# Tuning a minibinder against a cystatin domain-containing protein

The target is a cystatin domain-containing protein from Old World monkeys (Cercopithecidae). The site combines a largely hydrophobic N-terminal helix with one face of a beta sheet, and the binder is a 75-residue, three-helix miniprotein. All structures and binding effects here are computed rather than measured, so they may be mistaken.

Target sequence: MAWPMRAPLLLLTALMVILARSASAQSRLTSSGSIHGADLNDKSVQRVLNFTISEYNKDISKDEYYSRPLQVMAAYQQVVGGVNYYFNVKFGRTTCTKSQSSLDNCPFNDQPELKEEELCSFQINEVSQENKISILNYKCRKV

Starting binder: DEEEKEEFKEELKAFKAAMKFLVKQYKDGNISKEQLKELMFVSFNQMFMEHDFTEEEYIELYDEFKEKLAEADAQ

A model of the two together, with the target as the first chain:
Amino acid sequence: MAWPMRAPLLLLTALMVILARSASAQSRLTSSGSIHGADLNDKSVQRVLNFTISEYNKDISKDEYYSRPLQVMAAYQQVVGGVNYYFNVKFGRTTCTKSQSSLDNCPFNDQPELKEEELCSFQINEVSQENKISILNYKCRKV
Amino acid sequence: DEEEKEEFKEELKAFKAAMKFLVKQYKDGNISKEQLKELMFVSFNQMFMEHDFTEEEYIELYDEFKEKLAEADAQ
Repeated sequence: MAWPMRAPLLLLTALMVILARSASAQSRLTSSGSIHGADLNDKSVQRVLNFTISEYNKDISKDEYYSRPLQVMAAYQQVVGGVNYYFNVKFGRTTCTKSQSSLDNCPFNDQPELKEEELCSFQINEVSQENKISILNYKCRKV
Repeated sequence: DEEEKEEFKEELKAFKAAMKFLVKQYKDGNISKEQLKELMFVSFNQMFMEHDFTEEEYIELYDEFKEKLAEADAQ
């Protein structure tokens, strides 16, 4: 064993630097744009975030209740030919079920037995010309 | 709970060391500013994807990332 088990991130970062120096013509480790904060007041950001919330409730959350963001903890974007978006969202369970015909007014559920919160990280890609949005990766955990 | 807190402290130390390493690579001319920011973000995202942090631990990790990203932008 050449190095300690508890330092895999340092090994990963060192390898990525080596790759970045040797593969300068390739954009796999670098992009055409710098990563920067996403403005939650921007309509394009809101559209992608709304897609993400919809997909969370449709396919990721197995809960019968509809959840909505308590807080967007982090939002970043990067131009990569289209746009990549990265959202860290804390979701709160609402009083609405997913089977309801209207989700116009869904207050958060504040009863201790029904209160559920989940912190999720999403990586989203949008192909600008097609307005096609897809979740590339995600991870969620109850908090 | 005390074991979980100790594990997070070790992971946070590793993240800080990785950020220092990346900043040094940039200052030494080995990577560009854009590469620095990308690798910082990849490292931050890896931490989130590989570990189950509490919300408080996430906030602490994110605050460290924001500080380093702001320092990189200021250079």

At the start, binder helix 1 lies along the target helix, helix 3 rests on the sheet, and helix 2 touches both. Each step modifies the best design so far and is compared with it.

## Step 1: F48M and E55R

With F48M and E55R, this is probably a far worse binder. The variant cannot be placed reliably on the target, so only the old contacts offer clues. F48, in helix 2, covers target L119, C120, S121 and R141, while E55, in helix 3, forms a salt bridge with target K90. Arginine would turn that attraction into repulsion, although target E117 is also near, and methionine gives up the aromatic ring. Either could matter, and neither is kept.

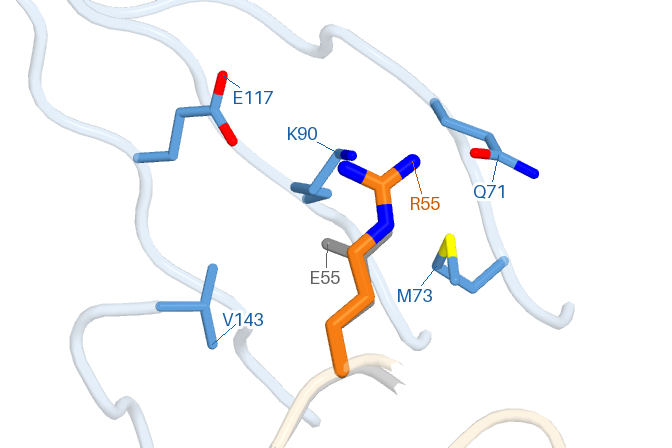
E55R laid onto the earlier pose near target K90 and E117, with the old side chain gray, the new one orange and target residues blue. Throughout, dashed lines are the polar contacts of just the one model drawn; the discussion ignores those that don't recur across predictions.

## Step 2: E7R and Y62L

Modeling suggests that E7R and Y62L together gain affinity. In helix 1, R7 reaches target M5, where glutamate had no lasting contact, and binder E11 and A14 pick up target M5 and R6. In helix 3, L62 stays against target A74 but gives up the tyrosine's packing and hydrogen bond with target Y76. That bond therefore looks dispensable, though the credit cannot be divided. Both substitutions are carried forward.

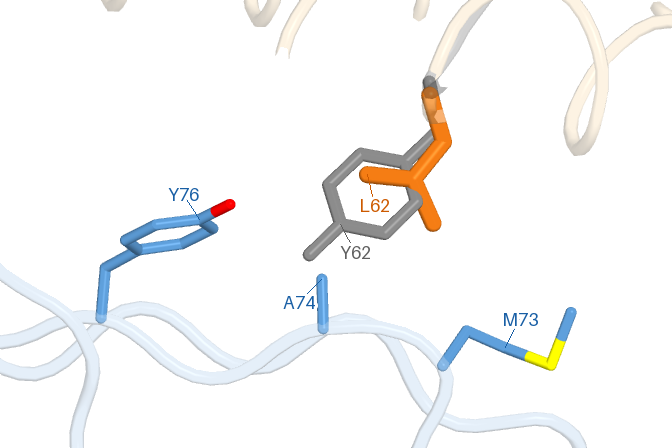
Y62L beside target M73, A74 and Y76.

## Step 3: E10D and F53Y

As for E10D with F53Y, predicted binding is about the same. Shortening E10 in helix 1 loses its salt bridge to target R6. Loop residue 53 keeps its backbone hydrogen bond to target R141, which needs no particular side chain, and the backbone bond from binder H51 moves from target R141 to K139. The salt bridge seems not to be essential. The pair is set aside.

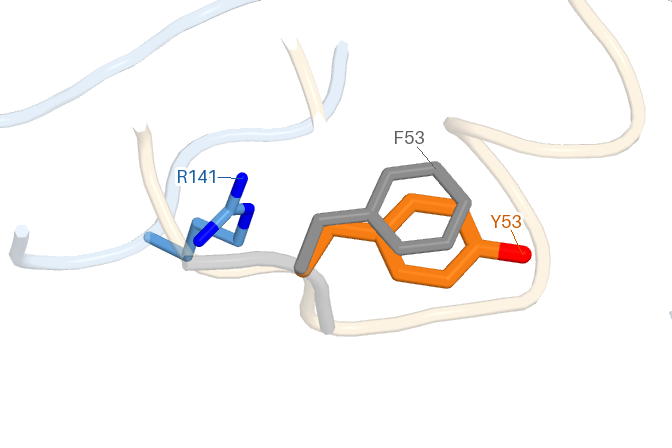
F53Y next to target R141.

## Step 4: A18D and E34N

The A18D and E34N variant is predicted to preserve affinity. A18, in helix 1, sat against target L9 and T13, and aspartate, a poor partner for leucine, touches neither. N34, in helix 2, maintains the hydrogen bond to target S34. The binder shifts, losing several helix 1 contacts while its M49 gains target Y138, which may compensate. Neither substitution is retained.

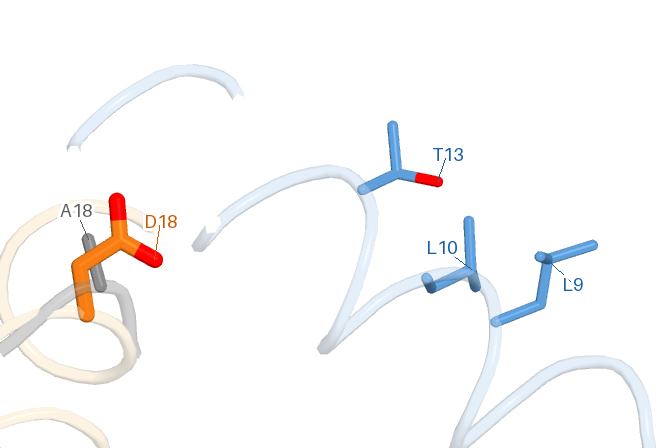
A18D facing target L9, L10 and T13.

## Step 5: F41N and E55Q

Once F41N and E55Q are in, the binder is expected to bind far more loosely, and no trustworthy pose emerges. F41, in helix 2, had nestled among target I35, Y76 and Y86, a hydrophobic patch that a small polar asparagine would cover poorly. Glutamine at 55 removes the charge that paired with target K90. Both variants that replace E55 fare badly, which casts suspicion on that position without isolating it. The pair is dropped.

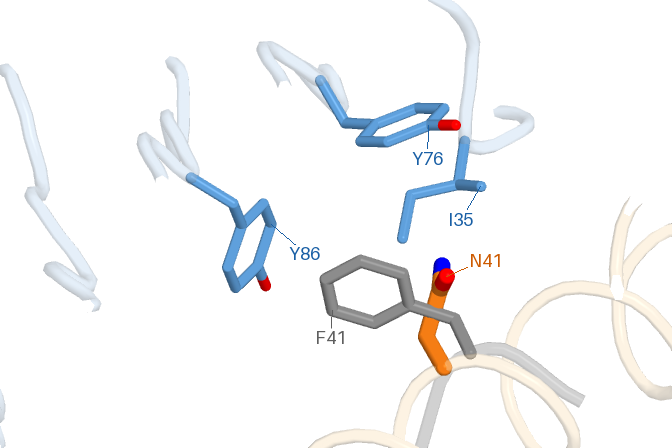
F41N laid onto the earlier pose among target I35, Y76 and Y86.

## Step 6: E34D and H51N

E34D with H51N probably makes a better binder. D34 keeps the hydrogen bond and contact with target S34. In the loop, N51 gives up the histidine's contact with target M5 but makes backbone hydrogen bonds to target K139 as well as R141, and binder M49 gains target Y138. Asparagine may help the loop settle along this strand, though E34D could contribute too. Both are carried forward.

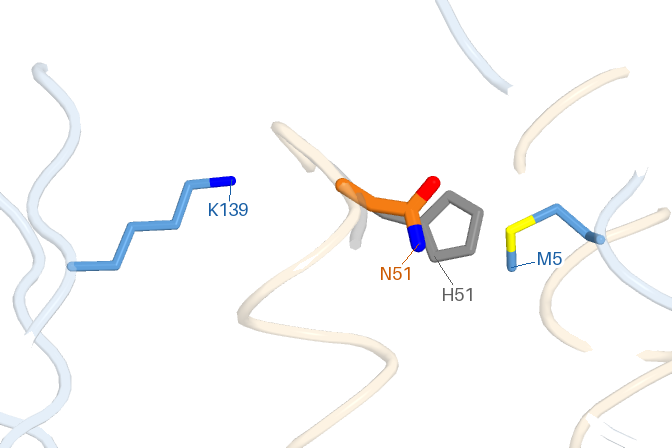
H51N with target M5 and K139.

## Step 7: R7E and F15L

The model suggests that R7E and F15L lose affinity. R7 has no persistent contact by now, whereas the restored glutamate touches target R6. L15 still meets target L9, but with a smaller side chain. Binder A18 and F21 lose target L9 and T13, and D34 loses its packing with target S34, even as M49 gains contacts on the sheet. A looser seat on the target helix is one possible explanation. Both are discarded.

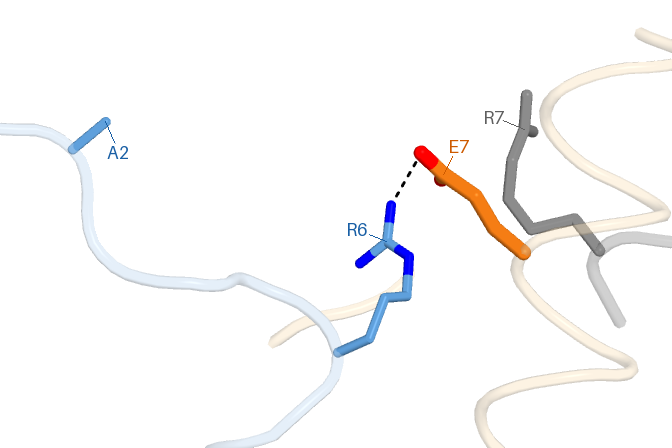
R7E near target A2 and R6.

## Step 8: E50K and I59K

In the case of E50K and I59K, computed binding is essentially unchanged. Position 50, in helix 2, only grazes target K139 with either charge. In helix 3, K59 touches target M73 as isoleucine did, plausibly through the hydrocarbon part of its side chain. Both positions look tolerant, but the best design so far stands.

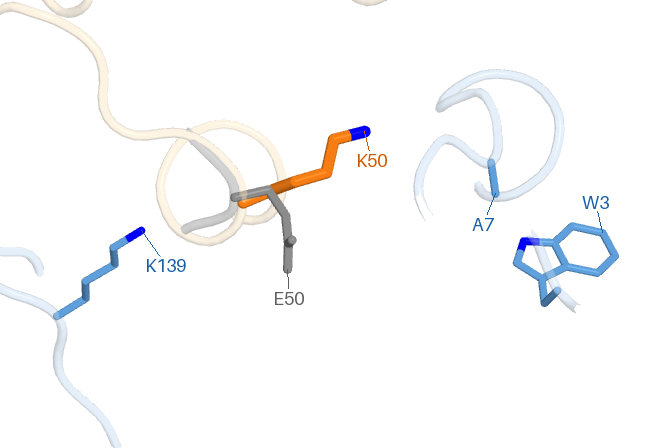
E50K with target W3, A7 and K139.

## Step 9: E38S and L62A

The E38S and L62A variant is predicted to lower affinity sharply. In helix 2, S38 forms a hydrogen bond to target Q78, which E38 only brushed, but binder K37 loses its bond to the backbone of target I35. A62 no longer reaches target A74. Trimming both side chains may leave gaps at the interface or within the binder that the new bond cannot offset. Neither is kept.

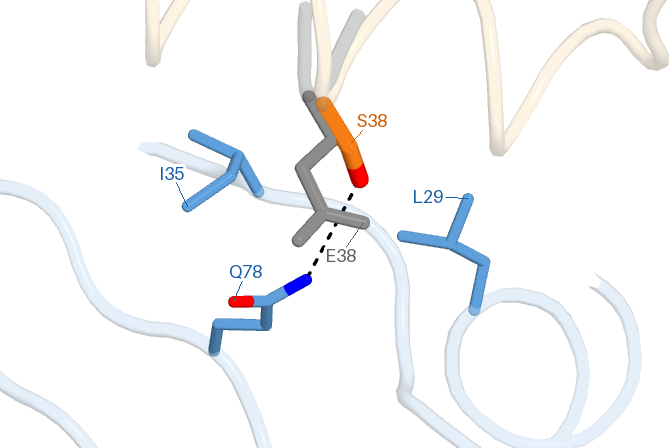
E38S near target L29, I35 and Q78.

## Step 10: F15W and F21N

With F15W and F21N installed in helix 1, the binder is expected to bind more loosely. W15 still meets target L9, but N21 loses the phenylalanine's contacts with target T13, A14 and V17. Binder A18 also leaves target L9, and Q35 loses its hydrogen bond to the backbone of target A20. Removing a ring from this mostly nonpolar surface is a plausible cause, though the bulkier tryptophan may share the blame. The pair is dropped.

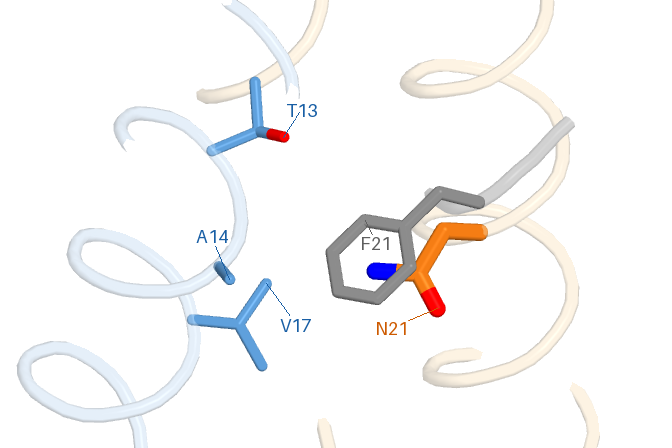
F21N opposite target T13, A14 and V17.

## Step 11: E11L and Q25I

E11L with Q25I probably gives a worse binder. Position 11 makes no stable contact either way, and the branched I25 fails to reach target V17 as glutamine did. The pose moves, pulling binder F15 and A18 off target L9 and F21 off target T13. Step 4 tolerated some similar losses, so the contacts are only a partial explanation. Making helix 1 more hydrophobic does not help here, and both are discarded.

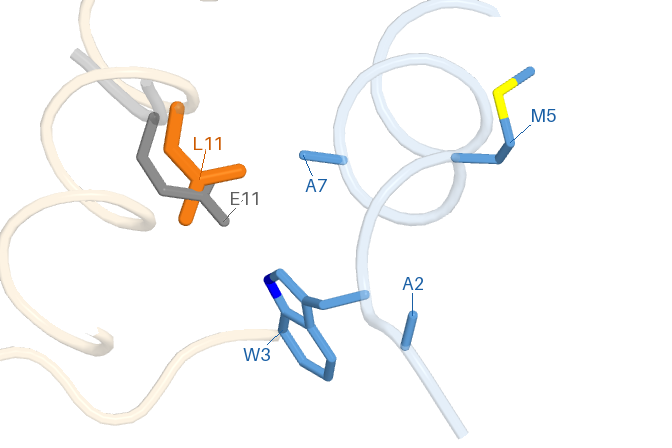
E11L near target A2, W3, M5 and A7.

## Step 12: R7Y and F48Q

Modeling indicates that affinity is retained with R7Y and F48Q. Neither arginine nor tyrosine at 7 holds a contact. Q48 trades the ring's broad coverage of the sheet for a hydrogen bond to target S121. Binder M49 gains target N137, but M49 and N51 lose their backbone bonds to that strand. The contacts do not readily explain this tolerance, which points toward E55R in step 1, although methionine at 48 could behave differently. The pair is not adopted.

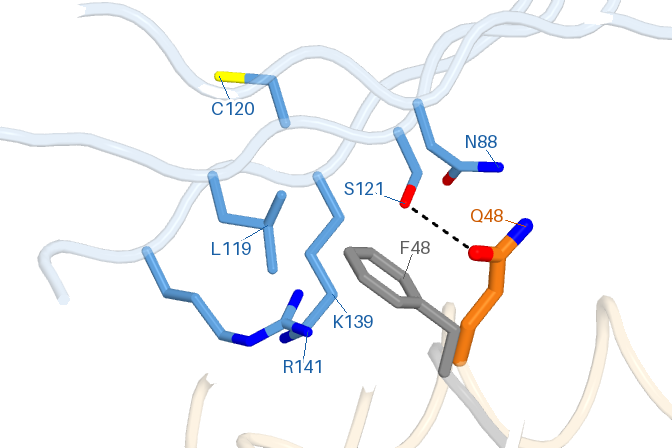
F48Q among target L119, C120, S121, K139 and R141.

## Step 13: K13R and F44H

For K13R with F44H, predicted binding is far looser. Position 13, in helix 1, has no regular target contact before or after, and H44, in helix 2, loses only a glancing touch on target N88. Those contacts cannot explain so large a drop. One possibility is that F44 supports the binder's own hydrophobic core, where a polar histidine would fit poorly. Neither is kept.

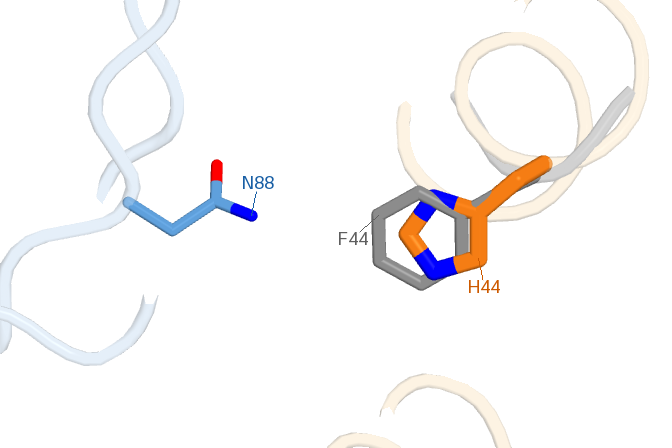
F44H near target N88.

## Step 14: F44L and L62R

The F44L and L62R variant is predicted to lower affinity. L44 also misses target N88, while R62 exchanges packing against target A74 for a hydrogen bond to the backbone of target M73. Binder M49 gains target S121, but D34, K37 and F48 each lose an interaction. The result fits a preference for phenylalanine at 44, leucine at 62, or both. The pair is set aside.

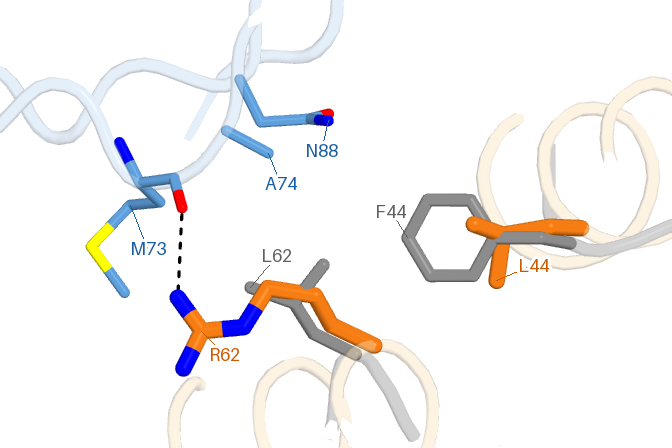
L62R and F44L with target M73, A74 and N88.

## Step 15: E38L and F65L

Once E38L and F65L are introduced, the binder is expected to bind less tightly. L38 skims target I35 and Q78 just as glutamate did. In helix 3, F65 lay against target Y76, which leucine hardly reaches. Binder Q35, F48 and N51 also lose interactions. Losing the aromatic pairing is a reasonable suspect, though E38L is not cleared. Both are dropped.

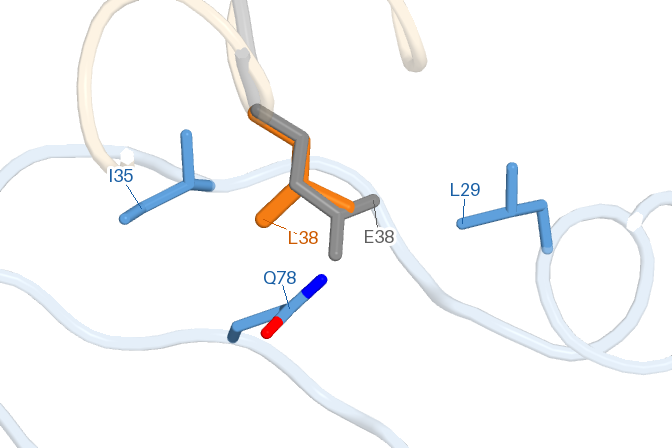
E38L near target L29, I35 and Q78.

## Step 16: L22Q and N30P

L22Q with N30P is probably a neutral change. In helix 1, Q22 meets target L11, where leucine only brushed target T13 and V17. In the following loop, proline loses the asparagine's hydrogen bonds and packing with target R21. The pose shifts and helix 1 loses contacts with target L9 and T13, but binder F21 finds target L11, and E38 gains target I18 and a salt bridge to target R21. These trades may cancel, and neither substitution is retained.

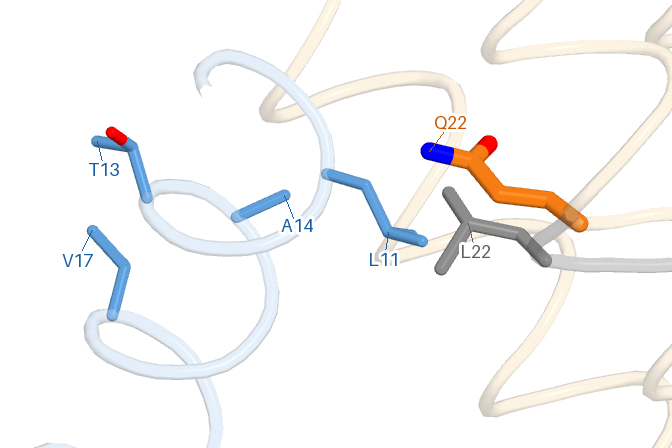
L22Q with target L11, T13, A14 and V17.

## Step 17: V42M and F53L

Modeling suggests a gain in affinity from V42M and F53L. In helix 2, M42 contacts target M16 as valine did, and its longer, flexible side chain may fit more closely. L53 makes a backbone hydrogen bond to target R141, which F53 was only grazing by this stage. Binder Q46 gains target L9, while N51 loses its bond to target R141 and L62 leaves target A74. The gain belongs to the pair, and both are kept.

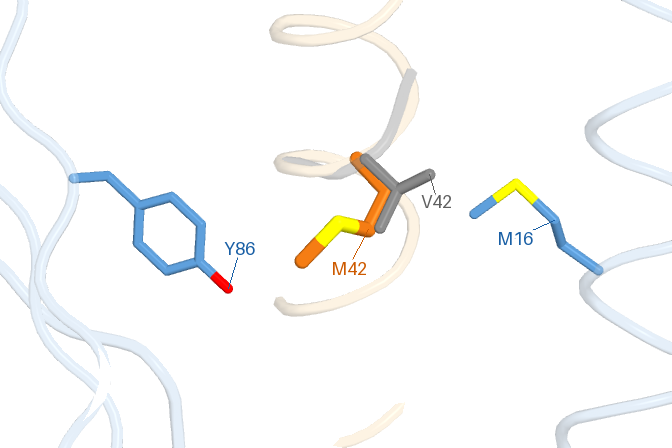
V42M beside target M16 and Y86.

## The best design and what the target wants

The best design overall comes from step 17 and carries E7R, E34D, V42M, H51N, F53L and Y62L. It is predicted to bind far better than the start, with a confidently modeled interface.

Final binder: DEEEKERFKEELKAFKAAMKFLVKQYKDGNISKDQLKELMFMSFNQMFMENDLTEEEYIELLDEFKEKLAEADAQ

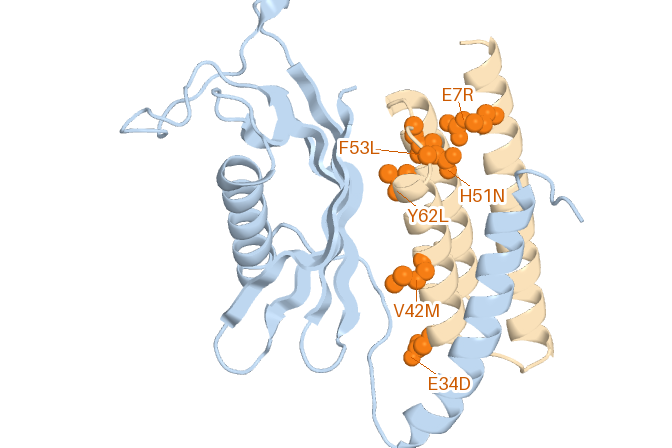
The final complex, with the target pale blue, the binder pale orange and the side chains that differ from the start as orange spheres.

Since the substitutions came in pairs, the preferences at single positions are inferences. Along the target helix, the predictions favor nonpolar coverage: binder F15 on target L9, F21 on target T13 and A14, and M42 on target M16, with Q25 reaching target V17. On the sheet, they favor aromatic F41 and F65 around target Y76 and an acidic E55 opposite target K90. Binder Y58 stays against target M73, N88 and L119, but was never varied.

The predictions also favor backbone hydrogen bonds from binder M49, N51 and L53 to target K139 and R141, and a short acidic residue at 34 beside target S34. Phenylalanine at 44 and leucine at 62 look worth keeping despite little direct contact in the final model. Binder positions 10, 48, 50 and 59 appear more forgiving.

The changes that the predictions argue against are removing the negative charge at 55, putting polar residues at 21, 41 or 44, and trimming 38 and 62 together. A new hydrogen bond or extra hydrophobicity is not enough by itself to improve predicted binding.